# Interface replacements in a nanobody designed against YhcF

Target, the GntR-family DNA-binding transcriptional regulator YhcF from Actinomycetes: MITVHPNSGIPPYEQIRRQLQELIHTGQLLHGTRLPTVRRLAADLGLASNTVARAYRELESDGIVETRGRAGTIVAFSNDQARSDVEMAAADFAALTRRLGVQPTHAIQMVEIALREATA

Starting nanobody, numbered sequentially along the chain: QVQLVESGGGLVQPGGSLRLSCAASGFTFGNYSLAWFRQAPGKEREGVSWLLEFLGLKTYVDSVKDRFTISRHNANNTVYLQMNMLKPEDTAIYYCAADNIYNDDGPDDEFEYWGQGTQVTVSS

Folding the sequences together gives this model.
């Protein structure tokens, strides 16, 4: 569900962008799904068309959606591709550790440290 | 062909309630935005409530907020407007309207399909 709060301190276009991104990342809007037109969504939200258009442009800039001419704006993000990329990176790391003679238990510790630093 | 038929209007005292119905045919609700508009005598038609089922979005004009509720029942292709705490200024012809969510033709506020309207009169 999309809700825009004019008094939240967050600009309306950013609220729309965040909520659409969340629907897409959680799989509620699947890869290949066509979004409503800017004019329709803006009118139904009571917002200026430029506000919704900006949200769509920012999603496109981040690779979340794609504009395809008369086919409109399409969800381009896929959770399957992101998982595949991480799986491939893990395979590359495993190959590197074997090549350099790093023990598996030590390699696991290295990944744990890296993940903790990325979240810090 | 898309067709919209409103019903449920009538005469009611101030403070009363009415439930308007819009029977819709010829489309799948997920592809359409649905709305209620009203036009009082001598005034321009104004939007009252909007339902964009694709995103779960329901919105209302400020003057009816917390008094009116838009809803849809999946089994019968019907959109409802529950109107509570009615005031004389709510007196108008109420119209159901629908527009395809992918339609980028026309003015932003225009809907492609309209019903013929149902009269709501709030009077002592």
């Amino acid at each position: 569900m999309i809700t825009v709060h004019p008094n939240s301190g967050i600009p309306p276009y950013e609220q729309i962008r965040r909520q659409l991104q969340e629907l897409i990342h959680t799989g509620q809007l699947l890869h290949g799904t066509r979004l409503p037109t800017v004019r329709r969504l803006a009118a139904d939200l009571g917002l200026a068309s430029n506000t919704v258009a900006r949200a769509y442009r920012e999603l496109e800039s981040d690779g979340i959606v794609e504009t395809r001419g008369r086919a409109g704006t399409i969800v381009a993000f896929s959770n399957d591709q992101a998982r595949s990329d991480v799986e491939m990176a893990a395979a590359d790391f495993a190959a590197l550790t074997r090549r350099l003679g790093v023990q598996p238990t030590h390699a696991i510790q290295m990944v744990e440290i890296a993940l903790r630093e990325a979240t810090a | 062909q898309v067709q919209l038929v409103e019903s449920g209007g009538g005469l009611v005292q101030p403070g009363g309630s009415l439930r308007l119905s819009c029977a819709a045919s010829g489309f799948t609700f997920g592809n359409y935005s649905l709305a209620w508009f009203r036009q009082a005598p001598g005034k321009e038609r104004e939007g009252v409530s909007w339902l964009l089922e694709f995103l779960g979005l329901k919105t209302y004009v400020d003057s009816v907020k917390d008094r009116f509720t838009i809803s849809r029942h999946n089994a019968n292709n019907t959109v409802y407007l529950q109107m509570n705490m009615l005031k004389p200024e709510d007196t108008a012809i109420y119209y159901c309207a629908a527009d395809n969510i992918y339609n980028d033709d026309g003015p932003d506020d225009e809907f492609e399909y309209w019903g013929q309207g149902t009269q709501v009169t709030v009077s002592s």

The target site combines a hydrophobic patch (Ile2, Leu29, Pro36, Leu41, Leu45), a loop from Thr33 to Thr37, and the charged helical residues Arg39, Arg40 and Asp44. No binding was measured; all structures and outcomes are computed. Each trial modifies the baseline, the best design so far. Replaced residues belong to the nanobody, and their contact partners to the target.

## Trial 1: L55V

Leu55 in CDR2 packs against target Ile2 and Leu41 and forms a backbone-to-backbone hydrogen bond with Ile2. If L55V is introduced, the prediction is a large impairment of binding. No reliable pose emerges. Valine, shorter and branched nearer the backbone, probably fits the hydrophobic patch poorly.

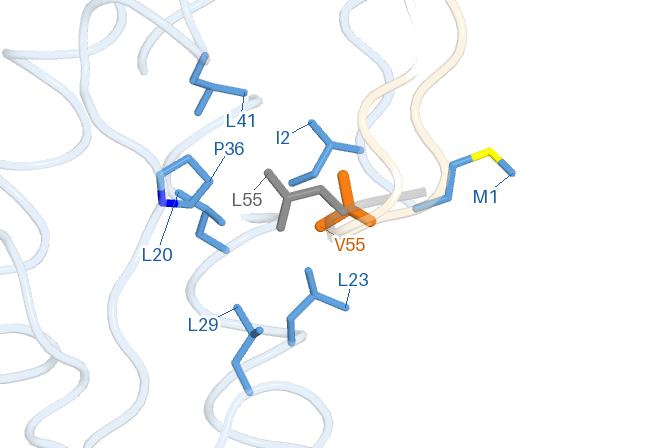
L55V overlaid on the baseline pose near target Ile2 and Leu41, with the old side chain gray, the new one orange and target residues blue. Dashes in these pictures mark polar contacts in a single prediction; the text counts only contacts that most of the models share.

## Trial 2: G56N

Gly56 in CDR2 only grazes target Met1. Once G56N is made, the modelled interaction is essentially preserved. Asparagine is equally peripheral, apparently adding little, and the baseline keeps glycine.

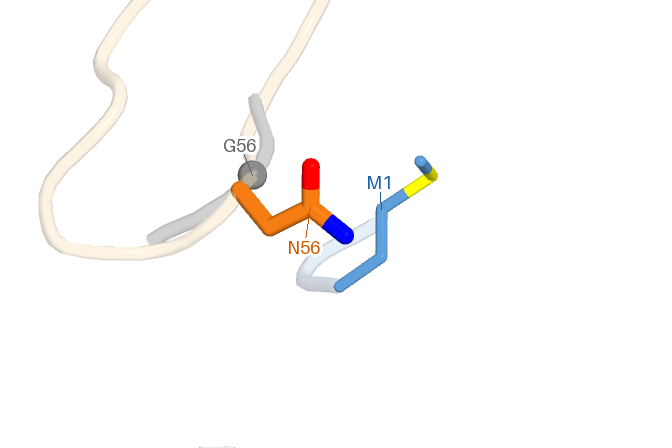
G56N beside target Met1.

## Trial 3: F54W and L55V

Phe54 in CDR2 rests on target Leu29, Thr33 and Pro36, while Leu55 contacts Ile2 and Leu41. Engineered into the baseline, F54W and L55V greatly loosen predicted binding. The complex cannot be modelled with confidence. Since L55V alone does likewise, tryptophan's effect remains unknown.

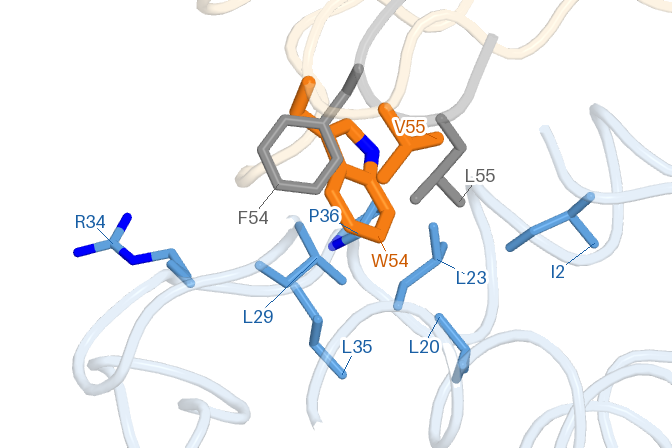
F54W and L55V near target Ile2, Leu29 and Pro36.

## Trial 4: Y102R and F111L

In CDR3, Tyr102 lies along target Arg34, Leu35 and Pro36, hydrogen bonding to the Arg34 backbone, and Phe111 packs on Arg40. Modelling suggests that, upon Y102R and F111L, the binder loses much of its affinity. Its placement becomes uncertain. Removing two aromatic rings and adding positive charge near target arginines could each contribute.

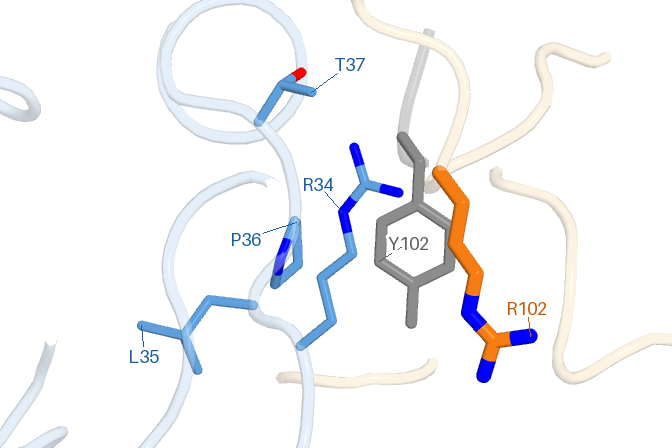
Y102R overlaid on the baseline pose beside target Arg34 to Thr37.

## Trial 5: S33Q and L57Q

Ser33 in CDR1 contacts target Arg40 and hydrogen bonds to Asp44; Leu57 in CDR2 packs on Asp44 and Leu45. If S33Q and L57Q are introduced, the computed result is severe impairment. No dependable pose is found. Glutamine may be too long at position 33, too polar at 57, or both.

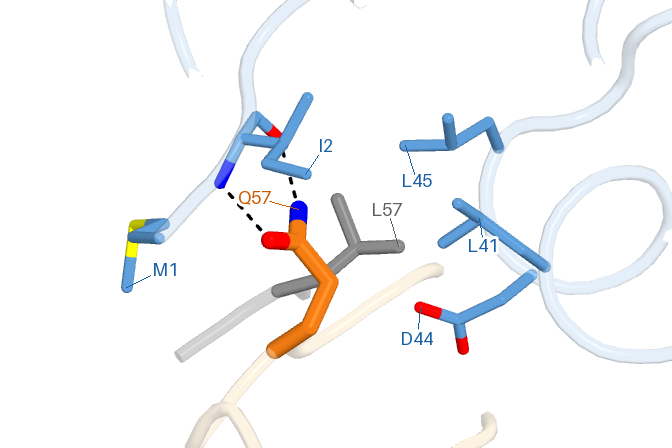
L57Q near target Leu41, Asp44 and Leu45.

## Trial 6: L55I and L57P

These leucines together cover target Ile2, Leu41, Asp44 and Leu45. Once L55I and L57P are made, the predicted interaction is badly undermined. The binding mode is unresolved. Isoleucine shares valine's branching near the backbone, and proline may distort CDR2, but their effects are not separated.

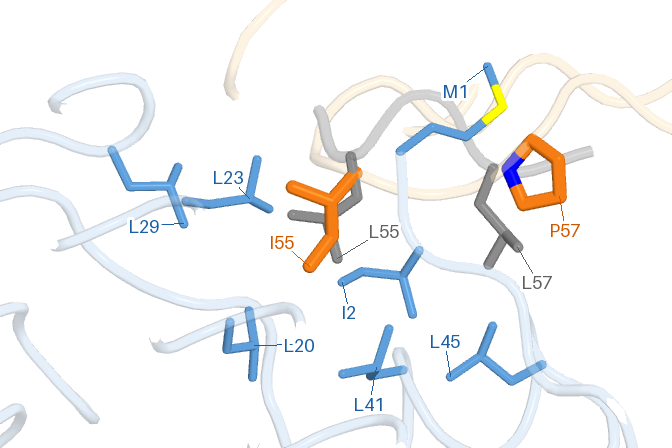
L55I and L57P near target Ile2, Leu41 and Leu45.

## Trial 7: Y102W and D105Q

Tyr102 follows target Arg34 to Pro36, and Asp105 in CDR3 makes a backbone hydrogen bond with Arg39. Engineered into the baseline, Y102W and D105Q tighten predicted binding, and both are carried forward.

Trp102 packs on Arg34 and hydrogen bonds to the backbone of both Arg34 and Leu35. Gln105 hardly reaches Arg39, and nanobody Glu110 loses a backbone hydrogen bond with Arg40. The indole may anchor the target loop better, although neither replacement is tested alone.

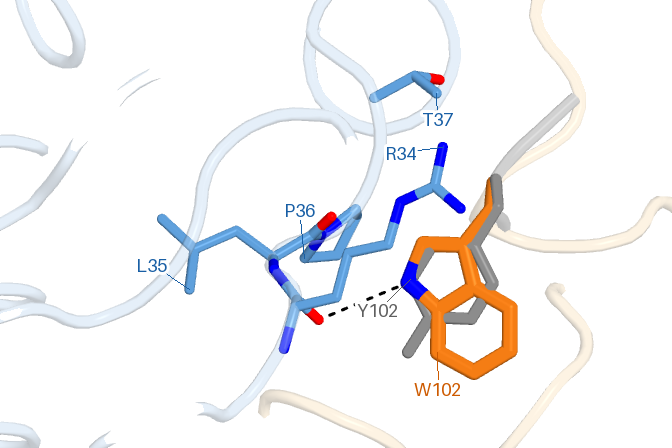
Y102W beside target Arg34 to Thr37.

## Trial 8: N100R and D109G

In CDR3, Asn100 and Asp109 make only marginal contact with target Arg40 and Ala43, respectively. Modelling suggests that, upon N100R and D109G, affinity falls sharply. No convincing pose remains. The old contacts do not explain this; a more positive loop near target arginines, or altered loop shape, might.

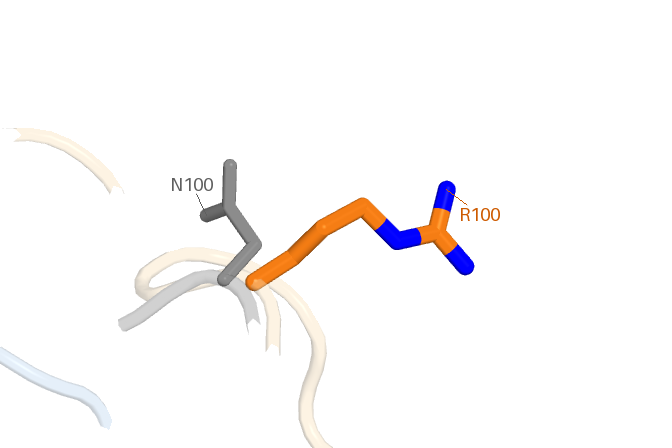
N100R overlaid on the baseline pose, with no target residue close enough to draw.

## Trial 9: F54E and P107G

Phe54 covers target Leu29, Thr33 and Pro36, and Pro107 in CDR3 has a backbone hydrogen bond with Arg39. If F54E and P107G are introduced, a large impairment is predicted. The nanobody cannot be placed reliably. Glutamate may suit this largely nonpolar surface poorly, and glycine may slacken CDR3.

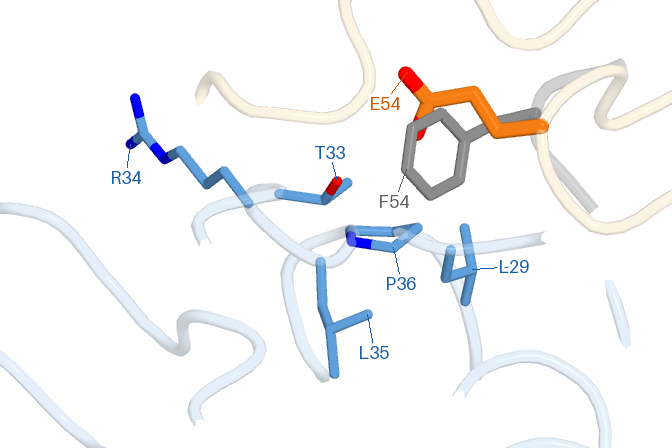
F54E near target Leu29, Thr33 and Pro36.

## Trial 10: G106V

Gly106 in CDR3 brushes target Arg39. Once G106V is made, the modelled interaction is weakened, so glycine stays. Valine remains peripheral, while the nanobody gains contacts elsewhere, including a salt bridge from its Asp108 to Arg39. Contacts therefore do not explain the decline; the loop may need a backbone conformation easier for glycine.

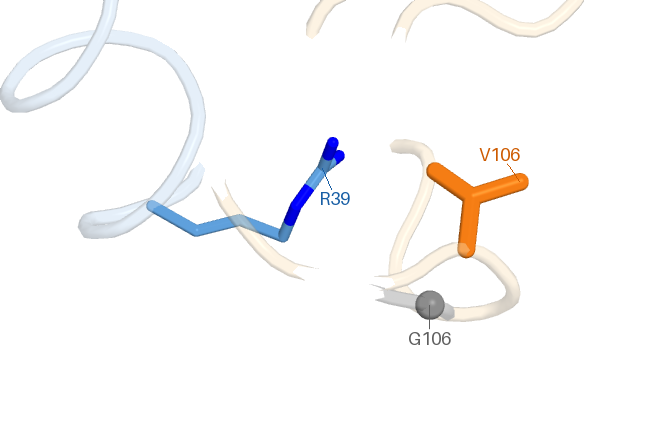
G106V beside target Arg39.

## Trial 11: L52I

Leu52 in CDR2 lightly touches target Pro36, Leu41 and Asp44. Engineered into the baseline, L52I tightens predicted binding and is retained.

Isoleucine's own contacts stay slight, but its neighbours shift. Nanobody Leu55 gains Pro36 and loses a contact with Leu20, Leu57 gains Ile2, and Phe54 loses Thr33. Nanobody Asp108 adds a backbone hydrogen bond with Arg40. The benefit may be indirect, through the seating of CDR2.

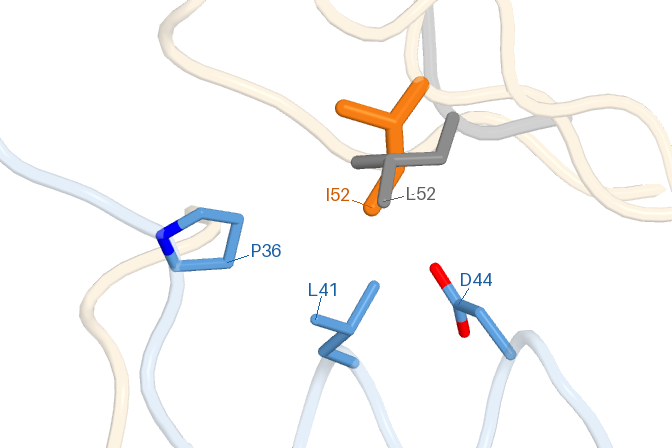
L52I near target Pro36, Leu41 and Asp44.

## Trial 12: I52M and L57I

Ile52 scarcely reaches target Pro36, Leu41 and Asp44, while Leu57 now packs on Ile2 and Leu45. Modelling suggests that, upon I52M and L57I, the binder gains affinity. Both enter the baseline.

Met52 packs on Pro36, Arg40, Leu41 and Asp44, and Ile57 keeps leucine's partners. Nanobody Phe54 recovers Thr33 and Leu55 recovers Leu20 and Leu41, though Asp108 loses its bond with Arg40. Methionine's flexible chain plausibly fills vacant space, but the gain belongs to the pair.

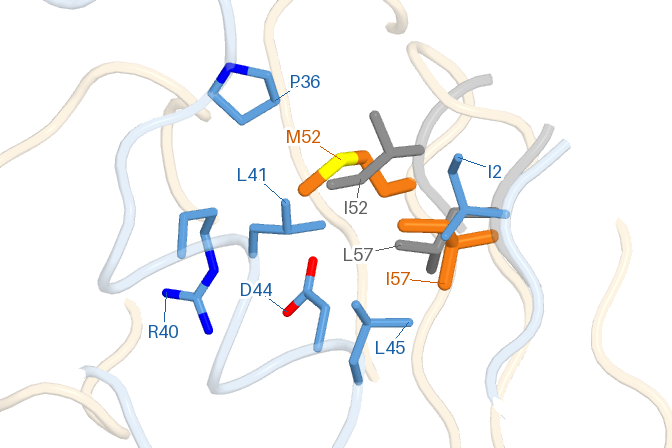
I52M and L57I among target Ile2, Pro36, Arg40, Leu41, Asp44 and Leu45.

## Trial 13: T59W

Thr59 in CDR2 hydrogen bonds to the backbone of target Asp44 and packs on Leu45. If T59W is introduced, predicted binding is greatly impaired. Tryptophan merely skims Asp44, Leu45 and Gly46, and nanobody Ser33 stops packing on Arg40. Despite new contacts elsewhere, losing the small, well-placed hydroxyl is probably costly.

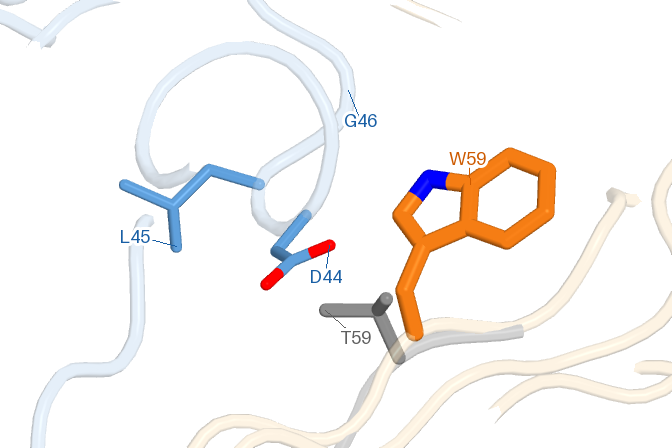
T59W beside target Asp44, Leu45 and Gly46.

## Trial 14: F54W and L55Y

Phe54 contacts target Leu29, Thr33 and Pro36, and Leu55 now packs among Ile2, Leu20, Leu29, Pro36 and Leu41. Once F54W and L55Y are made, the computed interaction is severely undermined. No trustworthy pose results. Two larger adjacent side chains may overcrowd the patch.

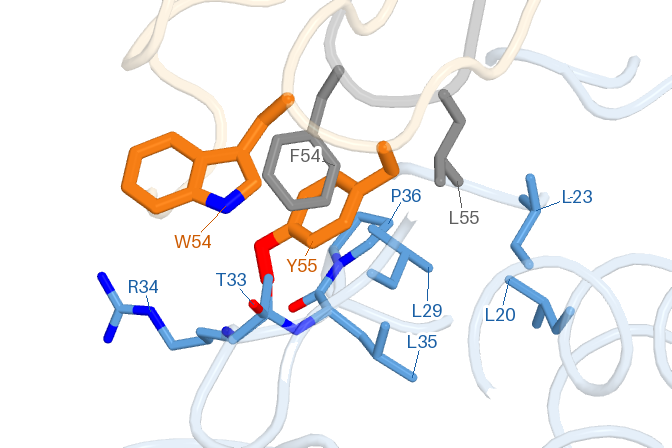
F54W and L55Y near target Leu20, Leu29 and Pro36.

## Trial 15: L55Y and I57L

Leu55 occupies the hydrophobic patch, with Ile57 alongside on target Ile2 and Leu45. Engineered into the baseline, L55Y and I57L loosen predicted binding.

Tyr55 keeps the backbone bond with Ile2 and hydrogen bonds to target Tyr56, but loses Leu29. Leu57 exchanges Ile2 for Asp44. Poorer nonpolar packing may outweigh the new hydrogen bonds here and in CDR3. The milder decline than in trial 14 suggests, without isolating it, that Trp54 contributed there.

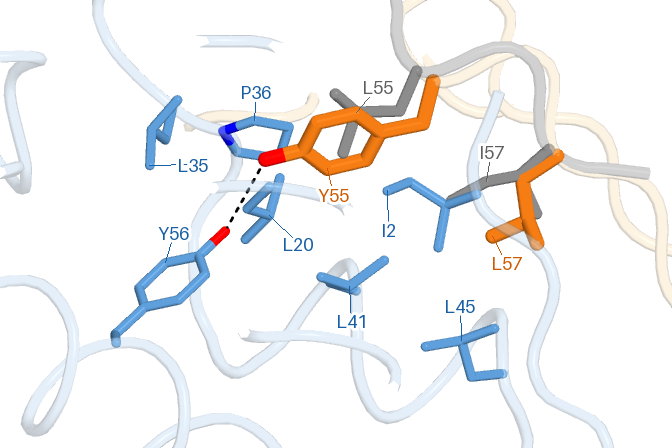
L55Y and I57L near target Ile2, Leu41, Leu45 and Tyr56.

## Final design

The best design, from trial 12, carries L52M, L57I, Y102W and D105Q. It has a confidently modelled interface and far better predicted binding than the starting nanobody.

Final sequence: QVQLVESGGGLVQPGGSLRLSCAASGFTFGNYSLAWFRQAPGKEREGVSWLMEFLGIKTYVDSVKDRFTISRHNANNTVYLQMNMLKPEDTAIYYCAADNIWNDQGPDDEFEYWGQGTQVTVSS

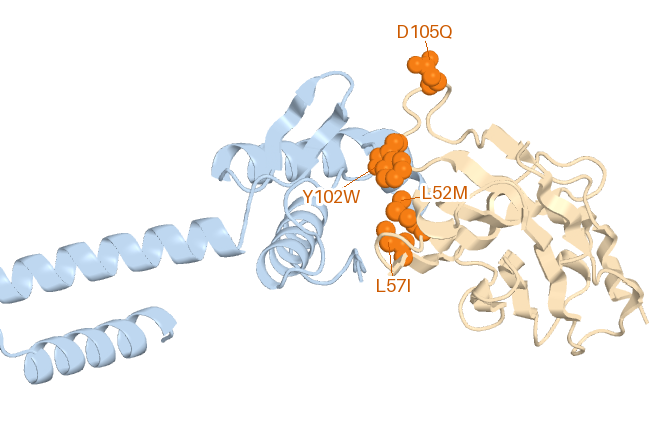
The final complex, with the target pale blue, the nanobody pale orange and the changed side chains as orange spheres.

## What the target wants

At the target's hydrophobic patch, the predictions favor closely fitted nonpolar CDR2 side chains: Met52, Phe54, Leu55 and Ile57. Every variant replacing Leu55 fares worse, although only valine is tested alone. Small hydroxyl-bearing residues, nanobody Ser33 and Thr59, supply hydrogen bonds to target Asp44.

In CDR3, the favored design sets aromatic Trp102 along the target loop, with the Ile101 backbone bonded to target Thr37. Acidic nanobody Asp99, never varied, forms salt bridges with target Arg39 and Arg40, and Phe111 packs on Arg40.

The predictions argue against valine at nanobody positions 55 and 106 and tryptophan at 59. Less certainly, because the evidence comes from paired replacements, they disfavor polar or bulkier residues at the hydrophobic patch, proline at 57, and added arginine or glycine in CDR3.